Substitutions in a minibinder designed against alkyl hydroperoxide reductase protein F

Target sequence, from bacterial alkyl hydroperoxide reductase protein F: MLDTNMKTQLRAYLEKLTKPVELIATLDDSAKSAEIKELLTEIAELSEKVTFKEDNTLAVRKPSFLITNPGSHQGPRFCRFSAGS

Starting binder, 82 residues: PMDMSKLSLKQKIIIAAIVGIKIPTVIQIGKEKGMSDKEIERKVERIFREYPFGDDIDIDVEIKNNDPTILIIPFGEEEENN

Predicted starting complex, target first:
Amino acid sequence: MLDTNMKTQLRAYLEKLTKPVELIATLDDSAKSAEIKELLTEIAELSEKVTFKEDNTLAVRKPSFLITNPGSHQGPRFCRFSAGS
Amino acid sequence: PMDMSKLSLKQKIIIAAIVGIKIPTVIQIGKEKGMSDKEIERKVERIFREYPFGDDIDIDVEIKNNDPTILIIPFGEEEENN
């Protein structure tokens, strides 16, 4: 899904991370969900500081994904995914 | 800036994810420089607005006590609901 040039740039950036990053996908059975899963999995493979999870219990629109620091994702705060912030 | 009108939804999702992954570092740097949470949120919103996702990608950002959360919602059918 990512081309070689994008992977190289992203890997270099991810080496500079000072905190872990967590990618949390909320997915259904759609083709779009499969593409998102593939993308986030590829990104997580580029760095030991990046983790991919699925959490299909979150009250957010499917498909979607969160980018956050570990332990900070907030299901209830994102039940209104188009409002609040 | 690229001509985003020719990019597929898949390519826009890739760009949004890449940009989103950079944001926790932007937030950390802003906090180290003494920016308020609100100033940092505006900066992050401005960064995303530099990418012409249009109505294909909805992005919500929340910062809670040093912890960013970026929610990315790709609309799959290029249907505009706004």
């Amino acid at each position: 899904m990512l081309d070689t040039n994008m992977k190289t740039q992203l890997r270099a950036y991810l080496e500079k991370l000072t905190k872990p990053v967590e990618l949390i996908a909320t997915l259904d059975d759609s083709a779009k969900s499969a593409e998102i899963k593939e993308l986030l999995t590829e990104i997580a493979e580029l760095s030991e500081k990046v983790t991919f999870k699925e959490d299909n219990t979150l009250a957010v629109r499917k498909p979607s994904f969160l980018i956050t620091n570990p332990g900070s994702h907030q299901g209830p705060r994102f039940c209104r995914f188009s409002a609040g912030s | 800036p690229m001509d985003m009108s020719k990019l597929s939804l898949k390519q826009k999702i890739i760009i949004a994810a890449i940009v989103g992954i950079k944001i926790p570092t932007v937030i950390q740097i802003g906090k180290e420089k003494g920016m308020s949470d609100k100033e940092i949120e505006r900066k992050v919103e401005r960064i995303f607005r530099e990418y012409p996702f249009g109505d294909d990608i909805d992005i919500d950002v929340e910062i809670k006590n040093n912890d960013p959360t970026i929610l990315i919602i790709p609309f799959g059918e290029e249907e505009e609901n706004n």

The site spans helices and strands of the target. Helix 1 of the starting binder lies against target M1, Y13, L39, I43, F65 and I67, while binder strand 2 pairs its backbone with target F65 and I67. Binder strand 1 reaches target R77 and F78. All structures and binding effects described here are predictions, not laboratory measurements. Each design is built on, and compared with, the best binder so far, called the template.

Design 1, bearing I18K+P74N, is predicted to hold the target less well than the template. In helix 1, binder I18 only grazes target L2, M6 and L10, whereas K18 meets L10 and Y13. In strand 2, binder N74 touches target S64 but lacks the proline's contact with I36 and backbone hydrogen bond to K32. The binder also moves, and either substitution could be responsible.

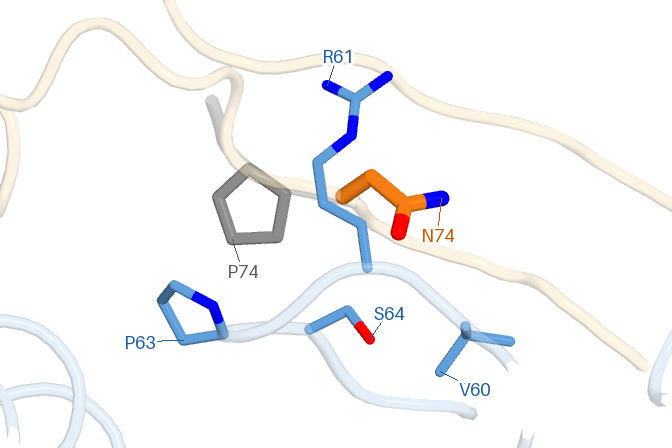
P74N near target R61, P63 and S64, with the old binder laid onto the new pose, the old side chain gray, the new one orange and target residues blue. In every panel, a dashed line is a polar contact in that particular model; a bond that most other predictions lack is treated as absent in the text.

Design 2 introduces G20Q+D60N, and predicted affinity falls sharply. Binder Q20 rests against target I67 and binder N60 against target F78, where the original residues made only faint contact. The binder repositions, and helix 1 loses contacts with target M1, Y13 and I43. A glutamine replacing glycine may crowd the helix, though its effect is not isolated.

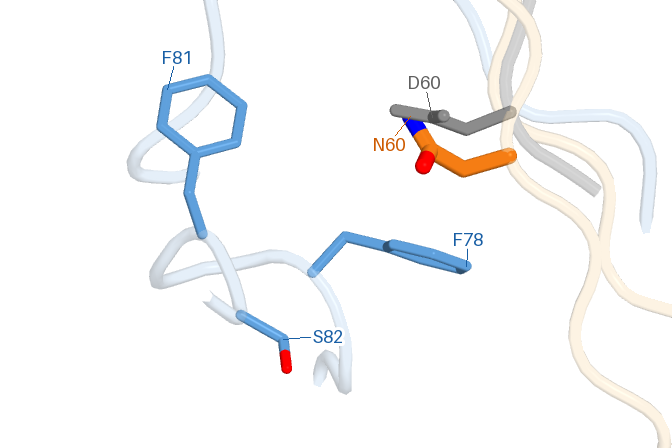
D60N with target F78, F81 and S82.

For design 3, T25I+E62D, the modelled interface binds about as well as the template's. Binder position 25 exchanges a hydrogen bond to target Y13 for nonpolar contact with Y13, K16 and L17. The shorter binder D62 loses the salt bridge to target R77 and most contact with F78. Gain and loss may cancel, and the template is unchanged.

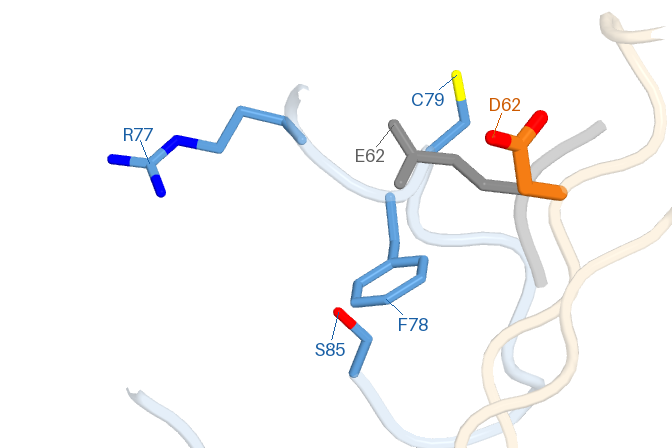
E62D with target R77, F78 and C79.

With F48L+D60E in place, design 4 is expected to outbind the template. Neither residue at binder position 48, in helix 2, touches the target consistently, and binder E60 gives up the aspartate's slight contact with target F78 and S82. An unfavorable approach between binder K64 and target R77, both positive, disappears, but the substituted residues' own contacts do not explain the gain. This design becomes the template.

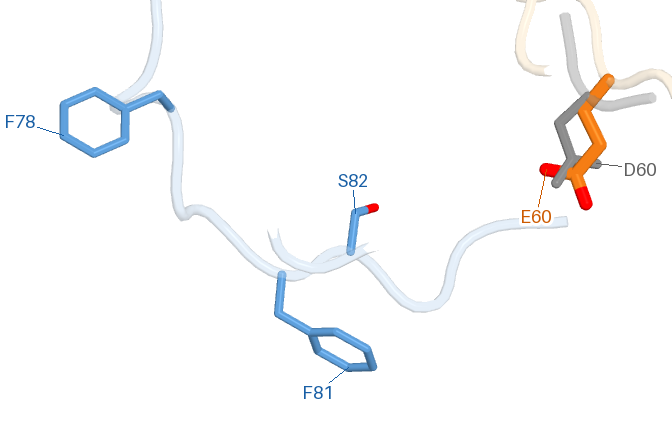
D60E with target F78, F81 and S82.

Design 5, bearing K22H+N66D, is predicted to stick better than the template. Binder K22 touches only target Y13, whereas H22 hydrogen-bonds to the Y13 backbone and also lies against L14 and L17. A compact ring with polar nitrogens plausibly suits this largely nonpolar patch. Binder loop position 66 merely moves its glancing contact from target K19 to N69. Both substitutions are carried forward.

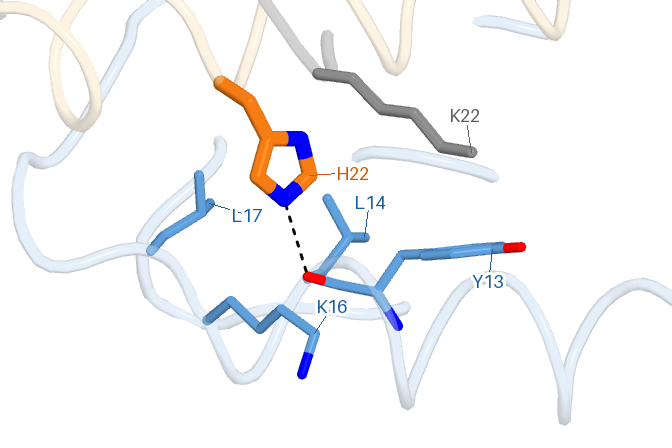
K22H with target Y13, L14, K16 and L17.

Design 6 introduces V61M+E62Y+I63Y, and computed affinity worsens. Binder V61 pairs its backbone with target F81, a link absent with M61. Binder Y62 retains contact with target F78 and adds R80, while binder position 63 remains marginal. Three larger neighboring side chains may disturb the alignment of strand 1.

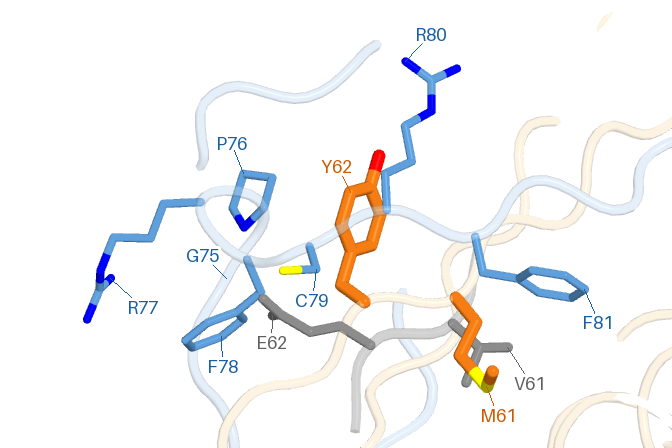
E62Y and V61M with target F78, R80 and F81.

For design 7, T25V+E60D, the interface is predicted to bind worse. Binder T25 now hydrogen-bonds to the backbone of target T18 and K19; valine, lacking a hydroxyl, instead leans on target Y13, K16 and L17. Binder D60 keeps the salt bridge to target R80 that E60 forms in this template. The lost hydrogen bonds or the shorter acid could matter, although design 3 tolerates a nonpolar residue at binder position 25.

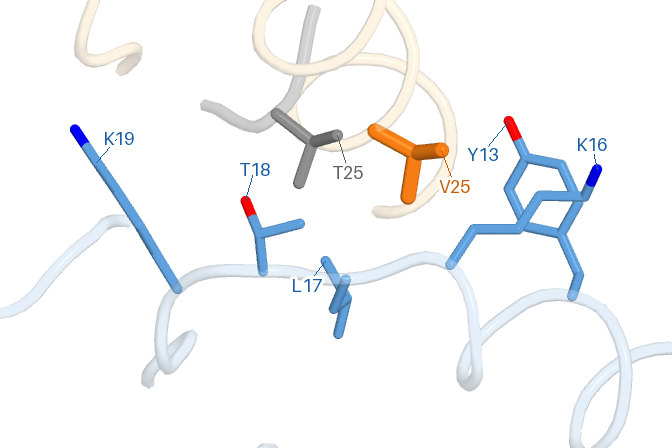
T25V with target Y13, K16, L17, T18 and K19.

With H22K+E60D in place, design 8 is expected to underperform the template. The restored binder K22 keeps contact with target Y13 but loses the hydrogen bond, along with L14 and L17. Binder D60 here fails to bridge to target R80. The result agrees with designs 4 and 5 without separating the two reversions.

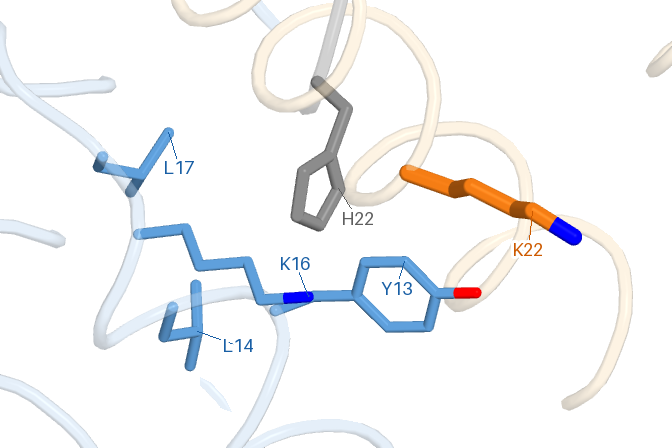
H22K with target Y13, L14, K16 and L17.

Design 9, bearing I14K+P24M+P68A, is predicted to grip the target better than the template, in an altered pose. Binder K14 keeps the isoleucine's contacts with target L2 and L39, trades L10 for M1 and M6, and hydrogen-bonds to the M1 backbone. Lysine's hydrocarbon stem and polar tip may suit this end of the target chain. Binder position 24 moves from target K19 and V21 to I67 and T68. Binder A68 forms backbone hydrogen bonds to target T68 and N69, which the proline only brushes. All three substitutions enter the template, and the credit belongs to the set.

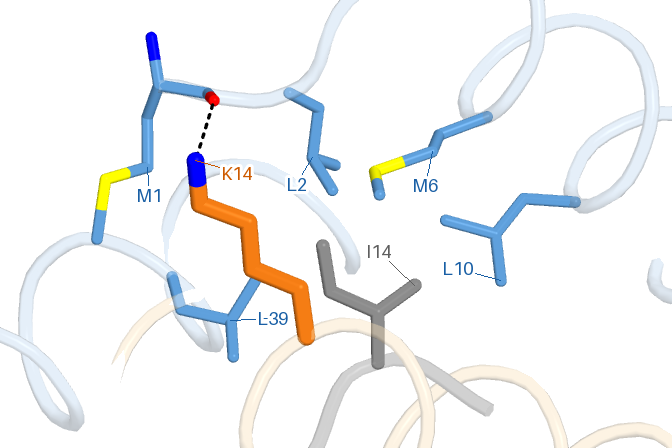
I14K with target M1, L2, M6, L10 and L39.

Design 10 introduces F75Y+E78D, and predicted affinity is roughly maintained. Either aromatic ring at binder loop position 75 lies against target R61. Binder E78 has no stable partner, while D78 approaches the similarly charged target E35 without evident net cost. Neither substitution is kept.

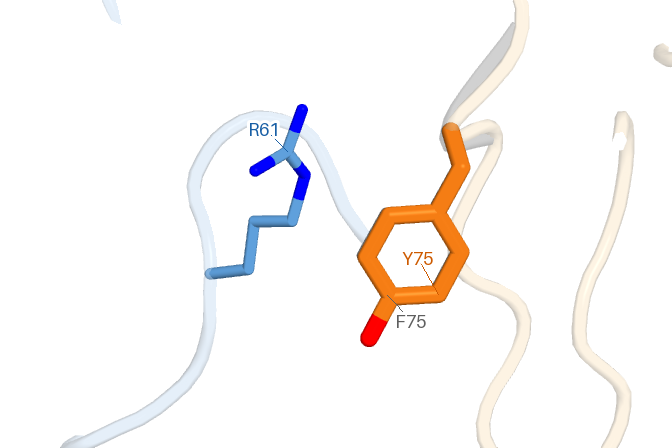
F75Y with target R61.

For design 11, L48F+F53L+D58Q, the modelled interface binds less well. Binder F48 engages target F81, S82 and A83 more fully than leucine does, and binder L53 just reaches target A83. Neutral binder Q58 loses the aspartate's salt bridge to target R80. The added contact does not rescue the design, and a preference for leucine at binder position 48 would also fit design 4.

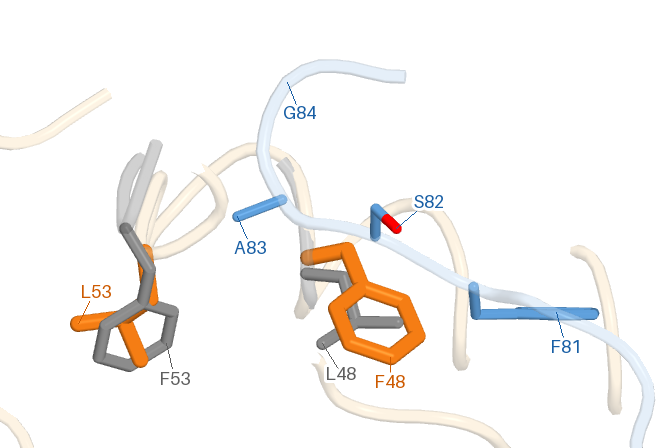
L48F and F53L with target F81, S82 and A83.

With Y51K+F53N+I70L in place, design 12 is expected to fall far short of the template. Binder L70 retains backbone pairing with target I67 but loses the isoleucine's snug contact with it; β-branched residues generally suit strands better. Binder loop positions 51 and 53 have no lasting target contact before or after, so removing their aromatic rings may act through the binder's own fold.

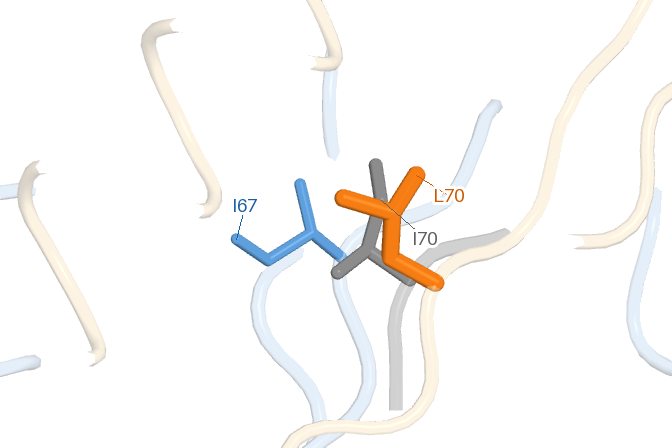
I70L with target I67.

Design 13, bearing I29Q+D58E, is predicted to stick about as well as the template. Binder Q29 preserves the contact with target K16 and adds a hydrogen bond to its backbone, while binder E58 loses the salt bridge to target R80. The effects may offset each other, or both may be small. The template stays.

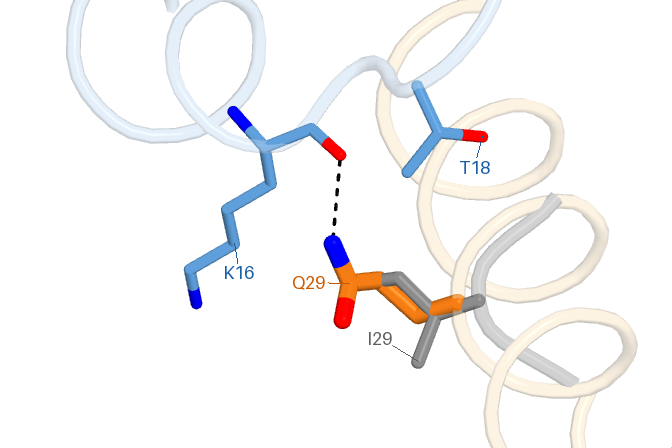
I29Q with target K16 and T18.

Design 14 combines I29Q+F75Y, and computed affinity is essentially unchanged. Binder Q29 again bonds to the backbone of target K16, and binder Y75 takes the phenylalanine's place against target R61. With binder D58 left intact, this suggests that the extra hydrogen bond adds little. Neither substitution is adopted.

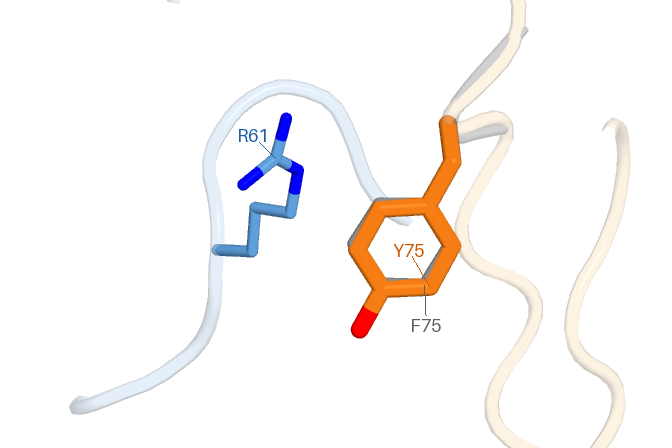
F75Y beside target R61.

For design 15, I18T+P52G+T69I, the interface is predicted to bind more weakly. The smaller binder T18 still reaches target Q9, L10 and Y13, but no longer M6. Binder I69 stays against target F78 but cannot supply the threonine's hydrogen bond to target T68. Either loss could contribute, as could added flexibility at binder loop position 52, which has no regular target contact in either form.

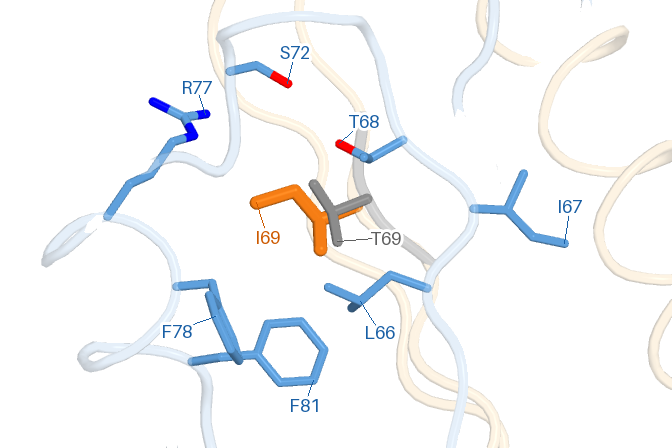
T69I with target T68, S72 and F78.

With Y51E+E60D+D67N in place, design 16 is expected to underperform the template. Binder N67 remains beside target N69 and S72 but, being uncharged, loses the salt bridge to target K19. Binder D60 keeps target R80 and loses F78, while binder position 51 stays out of the interface. The lost charge pair is one plausible cause among the three changes.

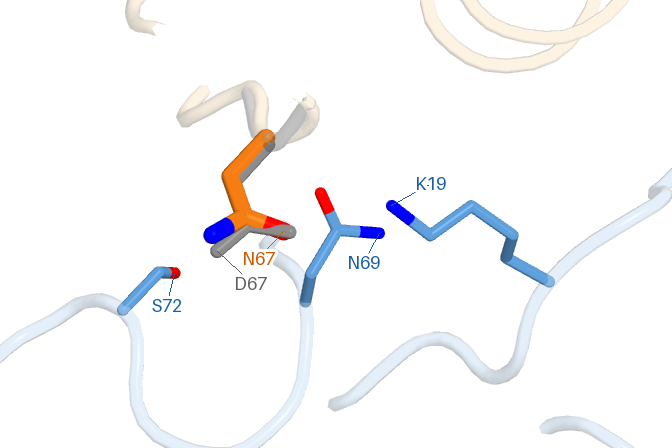
D67N with target K19, N69 and S72.

The best binder overall is design 9, which carries I14K+K22H+P24M+F48L+D60E+N66D+P68A. It is predicted to bind far better than the starting binder, and its interface is modelled with confidence.

Final binder: PMDMSKLSLKQKIKIAAIVGIHIMTVIQIGKEKGMSDKEIERKVERILREYPFGDDIDIEVEIKNDDATILIIPFGEEEENN

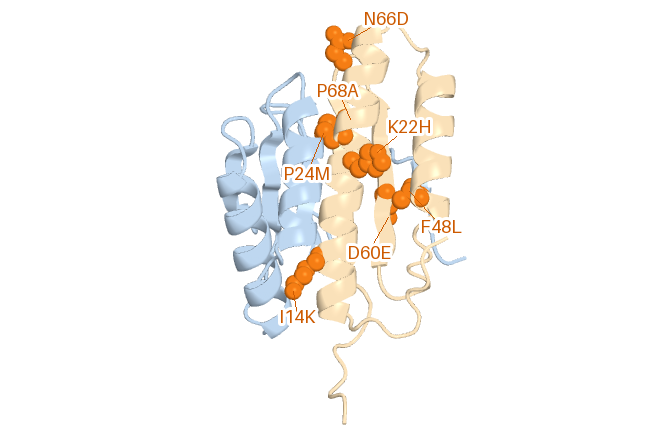
The final complex, with the target pale blue, the binder pale orange and side chains that differ from the start as orange spheres.

The predictions favor a binder that combines strand pairing with a closely fitted helix, although every substitution comes in a group, so single-position preferences remain inferences. In strand 2, binder I70 and I72 pair with target I67 and F65, and binder A68 bonds through its backbone to target T68 and N69. The favored binder side chains here are isoleucine at 70, a hydroxyl at 69 for target T68, and an acid at 67 for target K19. In helix 1, they are lysine at 14 for the target's N-terminus, isoleucines at 18 and 21 around target L10, histidine at 22 for target Y13, and methionine at 24 for target I67. Elsewhere on the binder, the predictions favor leucine at 48, glutamate at 60 near target F78 and R80, and valine at 61, whose backbone pairs with target C79.

Binder position 29 tolerates glutamine, and 75 accepts phenylalanine or tyrosine. The binder changes to avoid, because they accompany weaker predicted binding, include a polar residue at 18, enlarging G20, shortening E60, crowding positions 61 to 63, replacing I70 or P74, and removing the aromatic rings at 51 and 53, even though those rings lie outside the interface.